Client: What surface does this antibody Fv cover on its target, a virion structural protein from Iapetusvirus?

Consultant: A patch of short helices and loops, mixing aromatic, proline and charged side chains. Every structure and binding outcome here is computed, not measured.

Client: The target sequence is: MSEVNTLMVNPGSAWYYRPSWYATIEDHMYLFRDTTNSELVTVADIDRHRYEADFYGYLRDVHEIKQPQYWYVILRTNHMTSPQEFGADNQAIYLPKTAVVDRVMELFKTAKGIG

The starting Fv is: VH: QVQLQESGPGLVKPSETLSLTCTVSGGSISNSSYYWGWIRQPPGKGLEWIGSIQHSGSTNYNPSLKSRVTISVDTSKNQFSLKMNSMTAADTAVYYCARRDPGFGPIGDHFFFGAFEYWGQGTLVTVSS VL: QSALTQPPSVSGAPGQRVAISCTGSSADVLDDAFVHWYQQLPRTAPKLLIYGNNKRPSGVPDRFSGSQSGTSASLVITGLQPEDEADYFCQSIDDDLDGGVFGTGTKVTVL

Modelled complex:
């Protein structure tokens, strides 16, 4: 089932791919990179090789983070600019706490008048 | 470098089903960062998005075509396919497969904001009685 | 609001400036949207020319530029060359995650 079907009641899925969404995420990056708001997790050796150049696949399969709008936040939290940068040198990553990301998402929805 | 190539019949009879395959080389269809799409262009006219598929098999379709379109993926062959039922003369077009960047990143060499960055050469499909 | 409107054709002499507009059927179609542009040379597949409103992929000359303001987007070609004679399409992301809405297309003729 596509993410579009999951989000039909909340018609904001396209909003998470707009310039204002990316600007909102970058403006709040200091929150996601604050160590009190993120969790450092070890990346197993097998996963660094299995998911080389496929960071989003790693997030989806290993951490069960299946909503693509979270992937960009996590990518940038870890100072990557492309999911292809993930590989053998990534022995750990920071995962921002879901509650922090969700709060920024609600601020974005309120600012845009999305119900 | 990623390359895409369409294959399939160039002639389809009215009411029959079109079946096209896109073969991907120089990259993996299993990479979850990308969507794999079909776009068509009637001769002398504009581009129409047909639908897209992720490596997982999750699809999204143009609502105007959804009732007669099926897109599928075969990760073992690094291919994805289009089936379109009930073809008519109005469906005569060049059919392209393309890779779409997911649009989740304004930064980096590989993020194109949801654009279709790599296209196949296209295959003309004529619907003729 | 399923298509973006472009002029059917524009023309210019070599060295001149041409601009191609891309507008939605309502104000919110392109407001806060990334707009992409494709060049389609005769008998070839479209090629990504401008992405994310104003960014050029590697290999695209800087005489091609894009902008987006309010409800419209624009592709500008300065220093028009004979090889720029092609069809140009804009594209934006719609409400679903995968698809795009394409513009109606503009034929650029070099006089």
């Amino acid at each position: 089932m596509s993410e579009v079907n999951t989000l039909m009641v909340n018609p904001g899925s396209a909003w998470y791919y707009r310039p204002s969404w990316y600007a909102t995420i970058e403006d709040h990056m200091y929150l996601f990179r604050d160590t009190t708001n993120s969790e450092l997790v070890t990346v197993a050796d097998i996963d660094r090789h299995r998911y080389e150049a496929d960071f989003y696949g790693y997030l989806r399969d290993v951490h069960e983070i299946k909503q693509p709008q979270y992937w960009y936040v996590i990518l940038r939290t870890n100072h990557m600019t492309s999911p292809q940068e993930f590989g053998a040198d990534n022995q750990a990553i920071y995962l921002p706490k879901t509650a922090v990301v969700d709060r920024v998402m609600e601020l974005f929805k309120t600012a845009k008048g999305i119900g | 470098q990623v390359q895409l190539q369409e294959s399939g019949p160039g002639l389809v009879k009215p009411s029959e089903t079109l079946s096209l395959t896109c073969t991907v080389s120089g990259g993996s269809i299993s990479n979850s960062s990308y969507y794999w799409g079909w776009i068509r262009q009637p001769p002398g006219k504009g581009l129409e998005w047909i639908g897209s598929i992720q490596h997982s098999g999750s699809t999204n379709y143009n609502p105007s075509l959804k009732s007669r379109v099926t897109i599928s993926v075969d990760t073992s062959k690094n291919q994805f396919s289009l089936k379109m039922n009930s073809m008519t003369a109005a469906d005569t077009a060049v059919y392209y497969c393309a890779r779409r960047d997911p649009g989740f990143g304004p930064i980096g060499d590989h993020f194109f904001f949801g654009a279709f960055e790599y296209w196949g050469q296209g295959t003309l499909v004529t619907v003729s009685s | 609001q399923s298509a973006l409107t472009q002029p059917p054709s524009v023309s210019g002499a070599p060295g001149q400036r041409v601009a191609i507009s891309c507008t939605g059927s309502s104000a919110d179609v392109l407001d806060d949207a990334f707009v992409h542009w494709y060049q389609q040379l005769p008998r070839t597949a479209p090629k990504l020319l401008i992405y994310g409103n104003n960014k050029r992929p590697s290999g695209v000359p800087d005489r091609f530029s894009g902008s987006q303001s309010g409800t419209s987007a624009s592709l500008v070609i300065t220093g028009l060359q004979p090889e720029d004679e092609a069809d140009y399409f804009c594209q934006s992301i719609d409400d679903d995650l995968d698809g795009g809405v394409f513009g109606t297309g503009t034929k650029v003729t070099v006089l």

Numbering is sequential along each chain. Binder residues are labelled heavy or light, and all others are the target's. Each step is compared with the template, the best design so far.

Is the variant with light Ala33 to Ile and light Phe34 to Tyr a poorer binder than the template?

Consultant: No, it is predicted to be equivalent, so the template stays. In CDR-L1, either ring at light 34 rests against Pro19 and Tyr22, and light 33 only grazes the target.

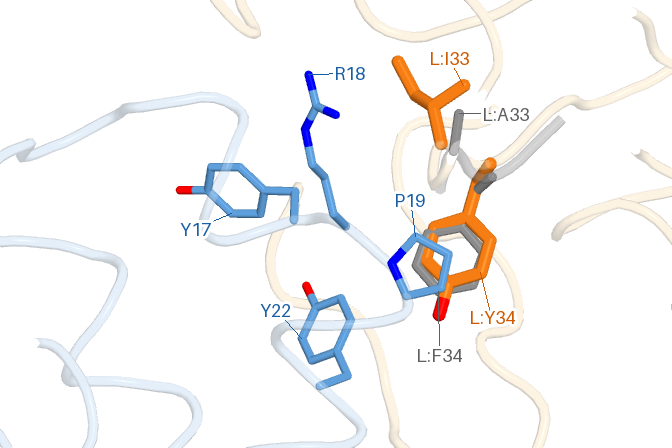
Light Phe34 to Tyr and Ala33 to Ile near target Arg18, Pro19 and Tyr22, with old side chains gray, new ones orange and the target blue. In every panel, a dashed line is a polar contact in that particular model; the discussion ignores those that don't recur across predictions.

Client: I only have budget for improvements. Does heavy Pro106 to Val, heavy Phe111 to Trp and light Asp32 to Asn qualify?

Consultant: It doesn't; predicted binding goes down, and no reliable placement emerges. In the template, heavy Pro106 meets Tyr22 and Tyr72, heavy Phe111 meets Leu75 and Pro83, and light Asp32 forms a salt bridge with Lys112. Neutral Asn cannot keep that bridge, though any edit could be responsible.

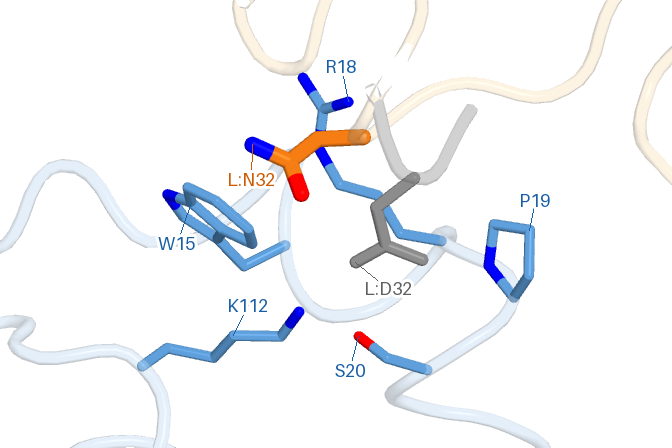
Light Asp32 to Asn, laid onto the earlier pose, near target Arg18, Ser20 and Lys112.

Client: Heavy His55 to Ser, heavy Pro102 to Met and light Phe34 to Tyr: good idea or bad?

Consultant: Good idea; predicted affinity rises, and this becomes the template. Heavy 55 gives up its hydrogen bond to Arg60, and light Tyr34 keeps the old ring's contacts. In CDR-H3, heavy Met102 reaches Pro68 and Trp71, where proline had no steady contact. That nonpolar fit plausibly helps, but is not isolated.

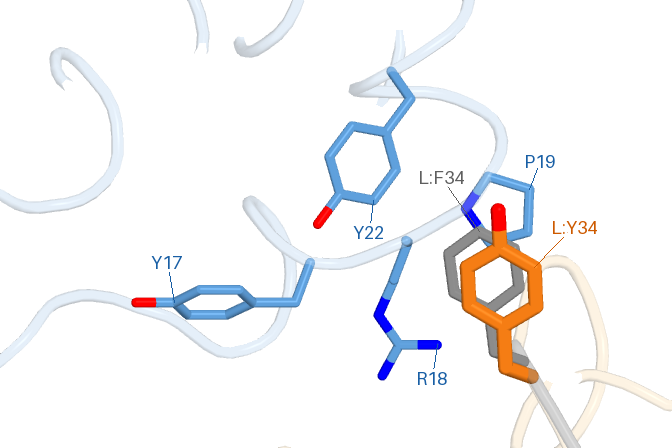
Light Phe34 to Tyr near target Pro19 and Tyr22.

Client: Do heavy Ser32 to Pro, Tyr34 to Asn, Gly105 to Ser and Gly108 to Arg make a poorer binder?

Consultant: Yes, far poorer by prediction, with no dependable pose. The template's heavy Ser32 hydrogen-bonds to Asp54 through its backbone, and heavy Tyr34 to Gln84. Proline lacks a backbone NH, Asn is shorter than Tyr, and replacing the glycines may strain CDR-H3.

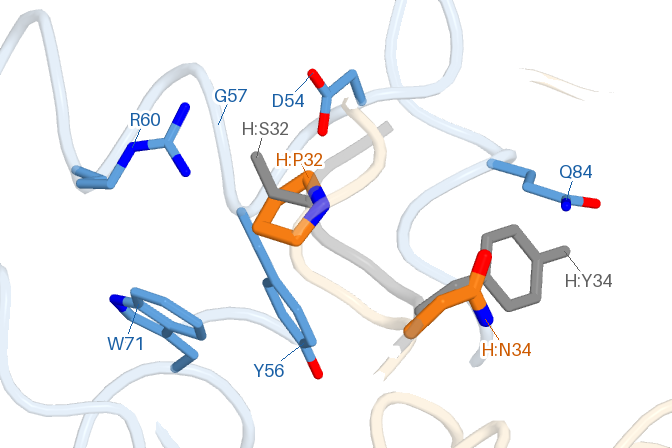
Heavy Ser32 to Pro and Tyr34 to Asn near target Asp54, Arg60 and Gln84.

Client: Does heavy Ser33 to Lys, Ser58 to Ala and Met102 to Asn, with light Asp95 to Asn, earn my budget?

Consultant: It doesn't; modelled binding falls. Short, polar heavy Asn102 loses Pro68 and Trp71, while light Asn95 keeps Trp15 but loses the Arg18 salt bridge. Heavy Ser32 also lets go of Asp54, Tyr56 and Arg60, so there are several possible causes.

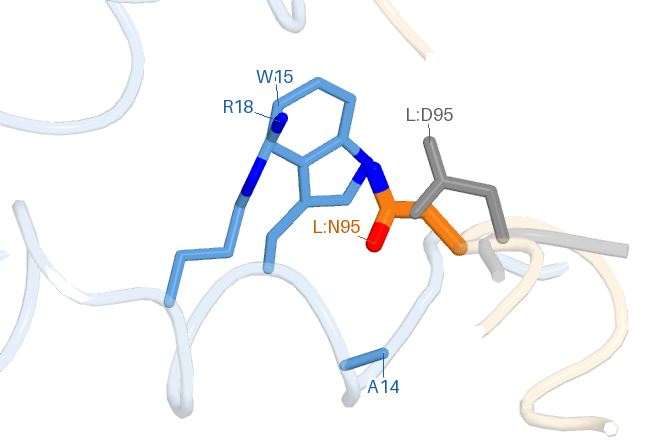
Light Asp95 to Asn near target Trp15 and Arg18.

Client: Heavy Asn31 to Ser, Ser33 to Asp and Ser55 to Arg, with light Asp31 to Gly: good or bad?

Consultant: Bad; predicted binding drops sharply and the pose is uncertain. The template's heavy Asn31 hydrogen-bonds to the Ala53 backbone. Heavy Asp33 would sit near Asp54 and heavy Arg55 near Arg60, so like charges may repel.

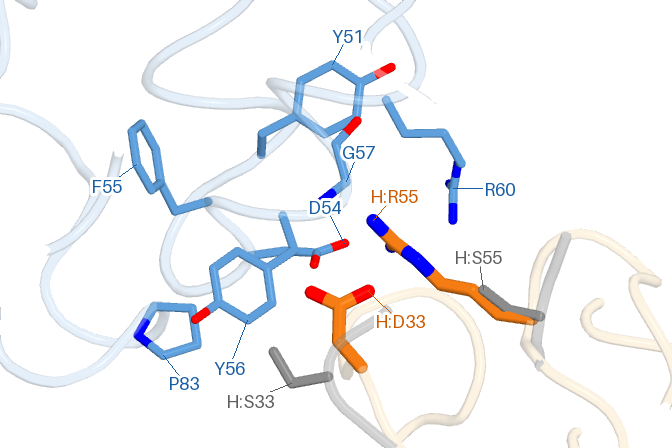
Heavy Ser33 to Asp and Ser55 to Arg, laid onto the earlier pose, near target Asp54 and Arg60.

Client: Is heavy Ser58 to Phe, Thr59 to Ala and Gly103 to Glu, with light Ile93 to Gln, a poorer binder?

Consultant: Yes, poorer in the prediction. Heavy Phe58 newly reaches Val9, Asn10 and Pro11, and light Gln93 trades contact with Ala14 for a hydrogen bond to the Tyr17 backbone. However, heavy 103 loses its backbone bond to Tyr22, and heavy Met102 leaves Pro68. The additions apparently don't compensate.

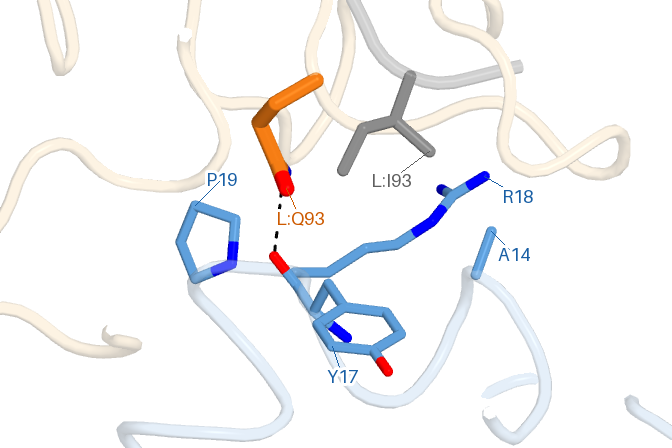
Light Ile93 to Gln near target Ala14 and Tyr17.

Client: Does heavy Ser33 to Arg, Ser56 to Asp and Ile107 to Phe qualify for the budget?

Consultant: It doesn't; computed binding falls steeply, leaving no trustworthy pose. The template's heavy Ile107 fits against Arg76 and Thr81, and heavy Ser56 against Arg60. Bulkier residues at heavy 107 or 33 might crowd the interface.

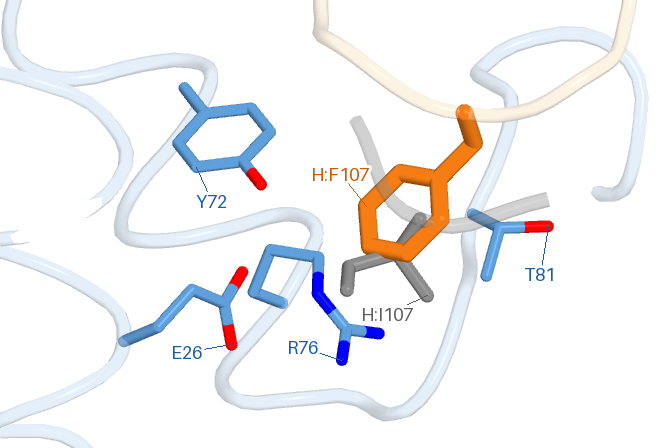
Heavy Ile107 to Phe near target Arg76 and Thr81.

Client: Heavy Ser32 to Gly and Ser55 to Gly: good idea or bad?

Consultant: Good; expected affinity rises, giving a new template. Heavy Gly32 keeps the backbone bond to Asp54 but sheds Tyr56 and Arg60, while heavy 55 loses only a glancing contact. The heavy Ser30 backbone now bonds to Arg60, so glycine may let CDR-H1 settle differently.

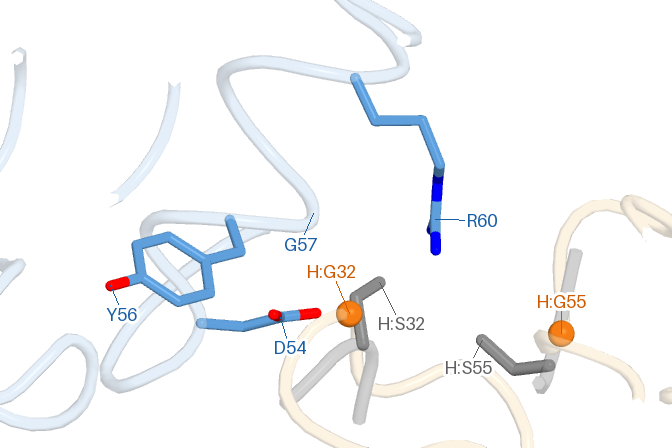
Heavy Ser32 to Gly and Ser55 to Gly near target Asp54, Tyr56 and Arg60.

Client: Is heavy Gly55 to Ser, Asp101 to Asn and Phe112 to Pro, with light Asp95 to Tyr, a poorer binder?

Consultant: No, it is predicted to be better, and becomes the template. In CDR-L3, light Tyr95 replaces the Arg18 salt bridge with a ring lying against Ala14, Trp15 and Arg18. The restored heavy Ser55 hydrogen-bonds to Arg60. Heavy 101 and 112 make no steady contact but may reshape CDR-H3, as heavy His110 gains Thr81 and Ser82. No single edit can take the credit.

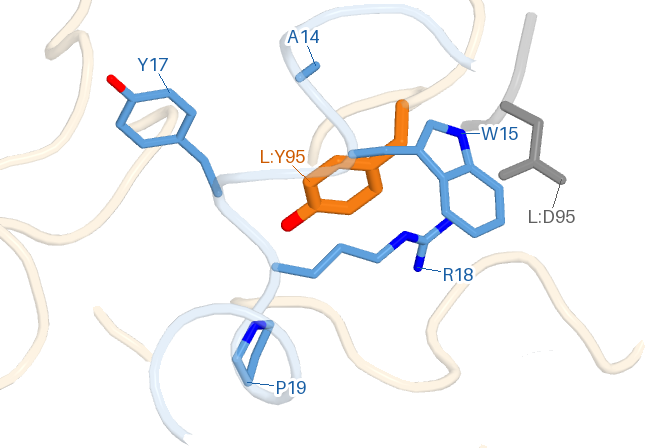
Light Asp95 to Tyr, with the old binder laid onto the new pose, near target Ala14, Trp15 and Arg18.

Client: Is heavy Gly32 to Ala with light Asp32 to Gly worth my budget?

Consultant: No; predicted binding goes down. Heavy Ala32 adds contact with Tyr56 and Trp71, but heavy Ser30 loses Arg60. Light Gly32 retains only the backbone bond to Arg18, forfeiting the Ser20 hydrogen bonds and Lys112 salt bridge, a likely cost.

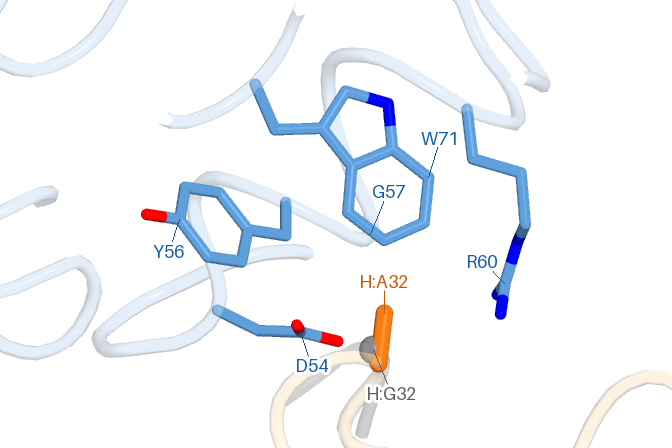
Heavy Gly32 to Ala near target Asp54, Tyr56 and Trp71.

Client: Heavy Gly103 to Pro, heavy His110 to Gly and light Tyr95 to Asp: good or bad?

Consultant: Bad; modelled binding drops a long way, and the pose shifts. Heavy Gly110 has no side chain for Thr81 and Ser82, and light Asp95 holds Ala14 without Trp15 or Arg18. The heavy 103 backbone bond moves from Tyr56 to Tyr22, perhaps because proline restricts the loop.

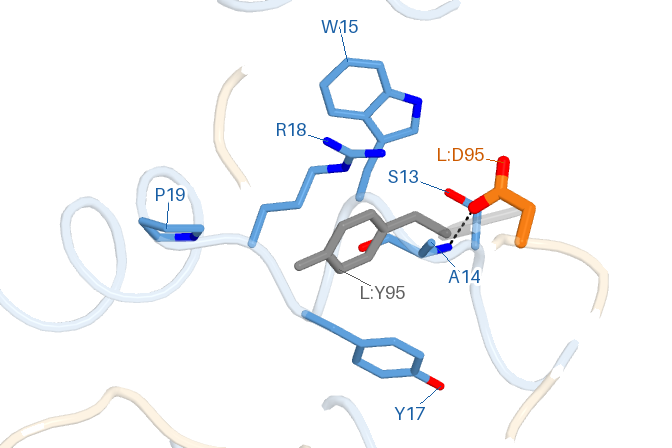
Light Tyr95 to Asp near target Ala14, Trp15 and Arg18.

Client: Do heavy Tyr35 to Asp and light Gly100 to Ala make a poorer binder?

Consultant: No, an equivalent one by prediction, so neither is kept. Neither position steadily touches the target, before or after. Elsewhere, light Asp98 gains hydrogen bonds to Ser13 and Ala14, while heavy Phe104 leaves Gln84.

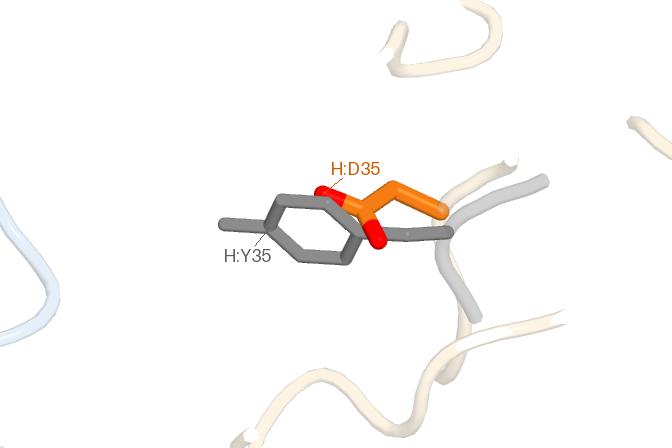
Heavy Tyr35 to Asp, with no target residue close enough to draw.

Client: Does heavy Ser56 to Asn, with light Asp32 to Glu and Tyr34 to Lys, qualify?

Consultant: It doesn't; predicted binding falls heavily. Heavy Asn56 gains a bond to the Lys66 backbone, and light Glu32 keeps Ser20 and Lys112 while adding a salt bridge to Arg18. But light Lys34 abandons Pro19 and Tyr22, and heavy His110 loses its contacts. The missing ring is a plausible culprit.

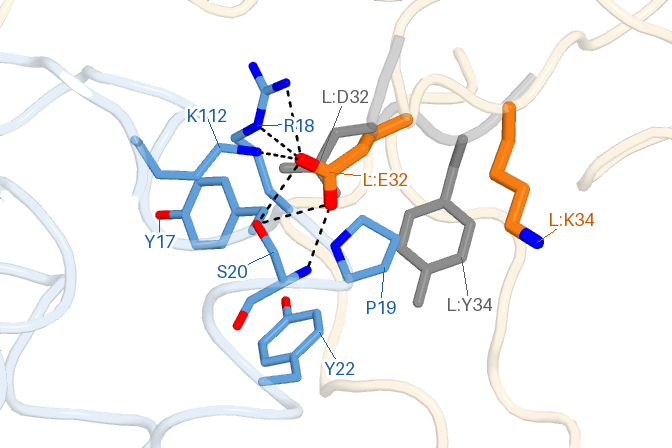
Light Asp32 to Glu and Tyr34 to Lys near target Pro19, Tyr22 and Lys112.

Client: Heavy Phe104 to Tyr, heavy Ile107 to Pro and light Tyr95 to Ile: good or bad?

Consultant: Bad; computed binding drops greatly, in an altered pose. Heavy 104 moves from Pro83 and Gln84 toward Tyr17 and Pro68, hydrogen-bonding to Ser13. Heavy Pro107 loses Arg76 and Thr81, and light Ile95 loses Arg18. CDR-H3 seems to have slipped from its seat.

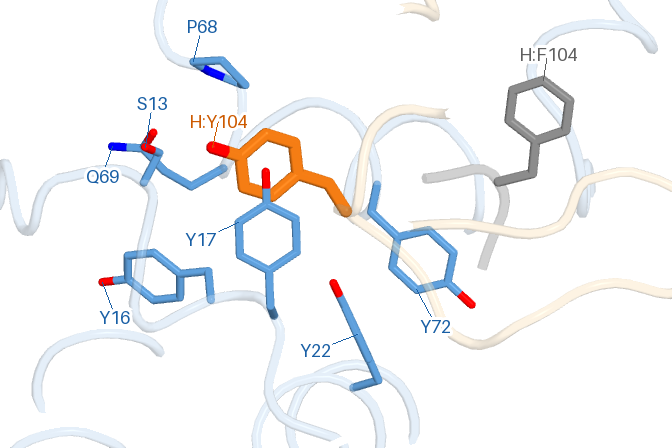
Heavy Phe104 to Tyr, with the old binder laid onto the new pose, near target Ser13, Tyr17 and Pro68.

Client: Which design is best overall?

Consultant: The template from step ten, predicted to bind far better than the start, with a confidently modelled interface. It carries heavy Ser32 to Gly, His55 to Ser, Asp101 to Asn, Pro102 to Met and Phe112 to Pro, plus light Phe34 to Tyr and Asp95 to Tyr.

Its sequence is: VH: QVQLQESGPGLVKPSETLSLTCTVSGGSISNGSYYWGWIRQPPGKGLEWIGSIQSSGSTNYNPSLKSRVTISVDTSKNQFSLKMNSMTAADTAVYYCARRNMGFGPIGDHFPFGAFEYWGQGTLVTVSS VL: QSALTQPPSVSGAPGQRVAISCTGSSADVLDDAYVHWYQQLPRTAPKLLIYGNNKRPSGVPDRFSGSQSGTSASLVITGLQPEDEADYFCQSIDYDLDGGVFGTGTKVTVL

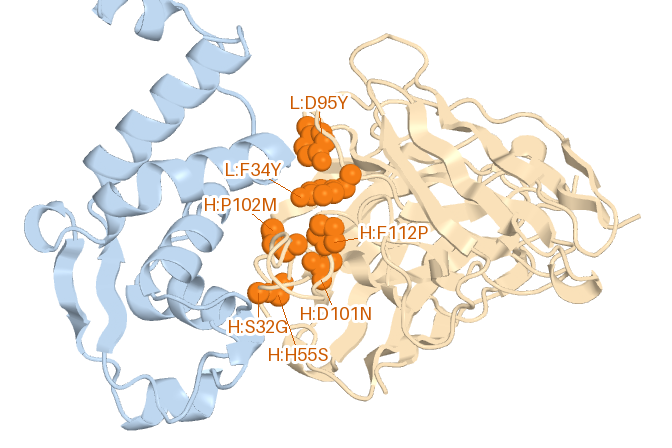
The final complex, target pale blue and binder pale orange, with side chains that differ from the start as orange spheres.

Client: What does this target want from a binder?

Consultant: The predictions favor rings at light 34, against Pro19 and Tyr22, and light 95, against Trp15 and Arg18, with an acid at light 32 for Ser20 and Lys112. In CDR-H3 they favor nonpolar heavy Met102 on Pro68 and Trp71, Phe104 on Pro83, Pro106 on Tyr22 and Ile107 on Arg76, with heavy His110 beside Thr81 and Ser82. Near Asp54 and Arg60, they favor small residues at heavy 32 and 55.

They disfavor variants that remove those anchors, put charge at heavy 33 or replace CDR-H3 glycines, even when new contacts appear. Because the edits come in groups, each preference remains an inference.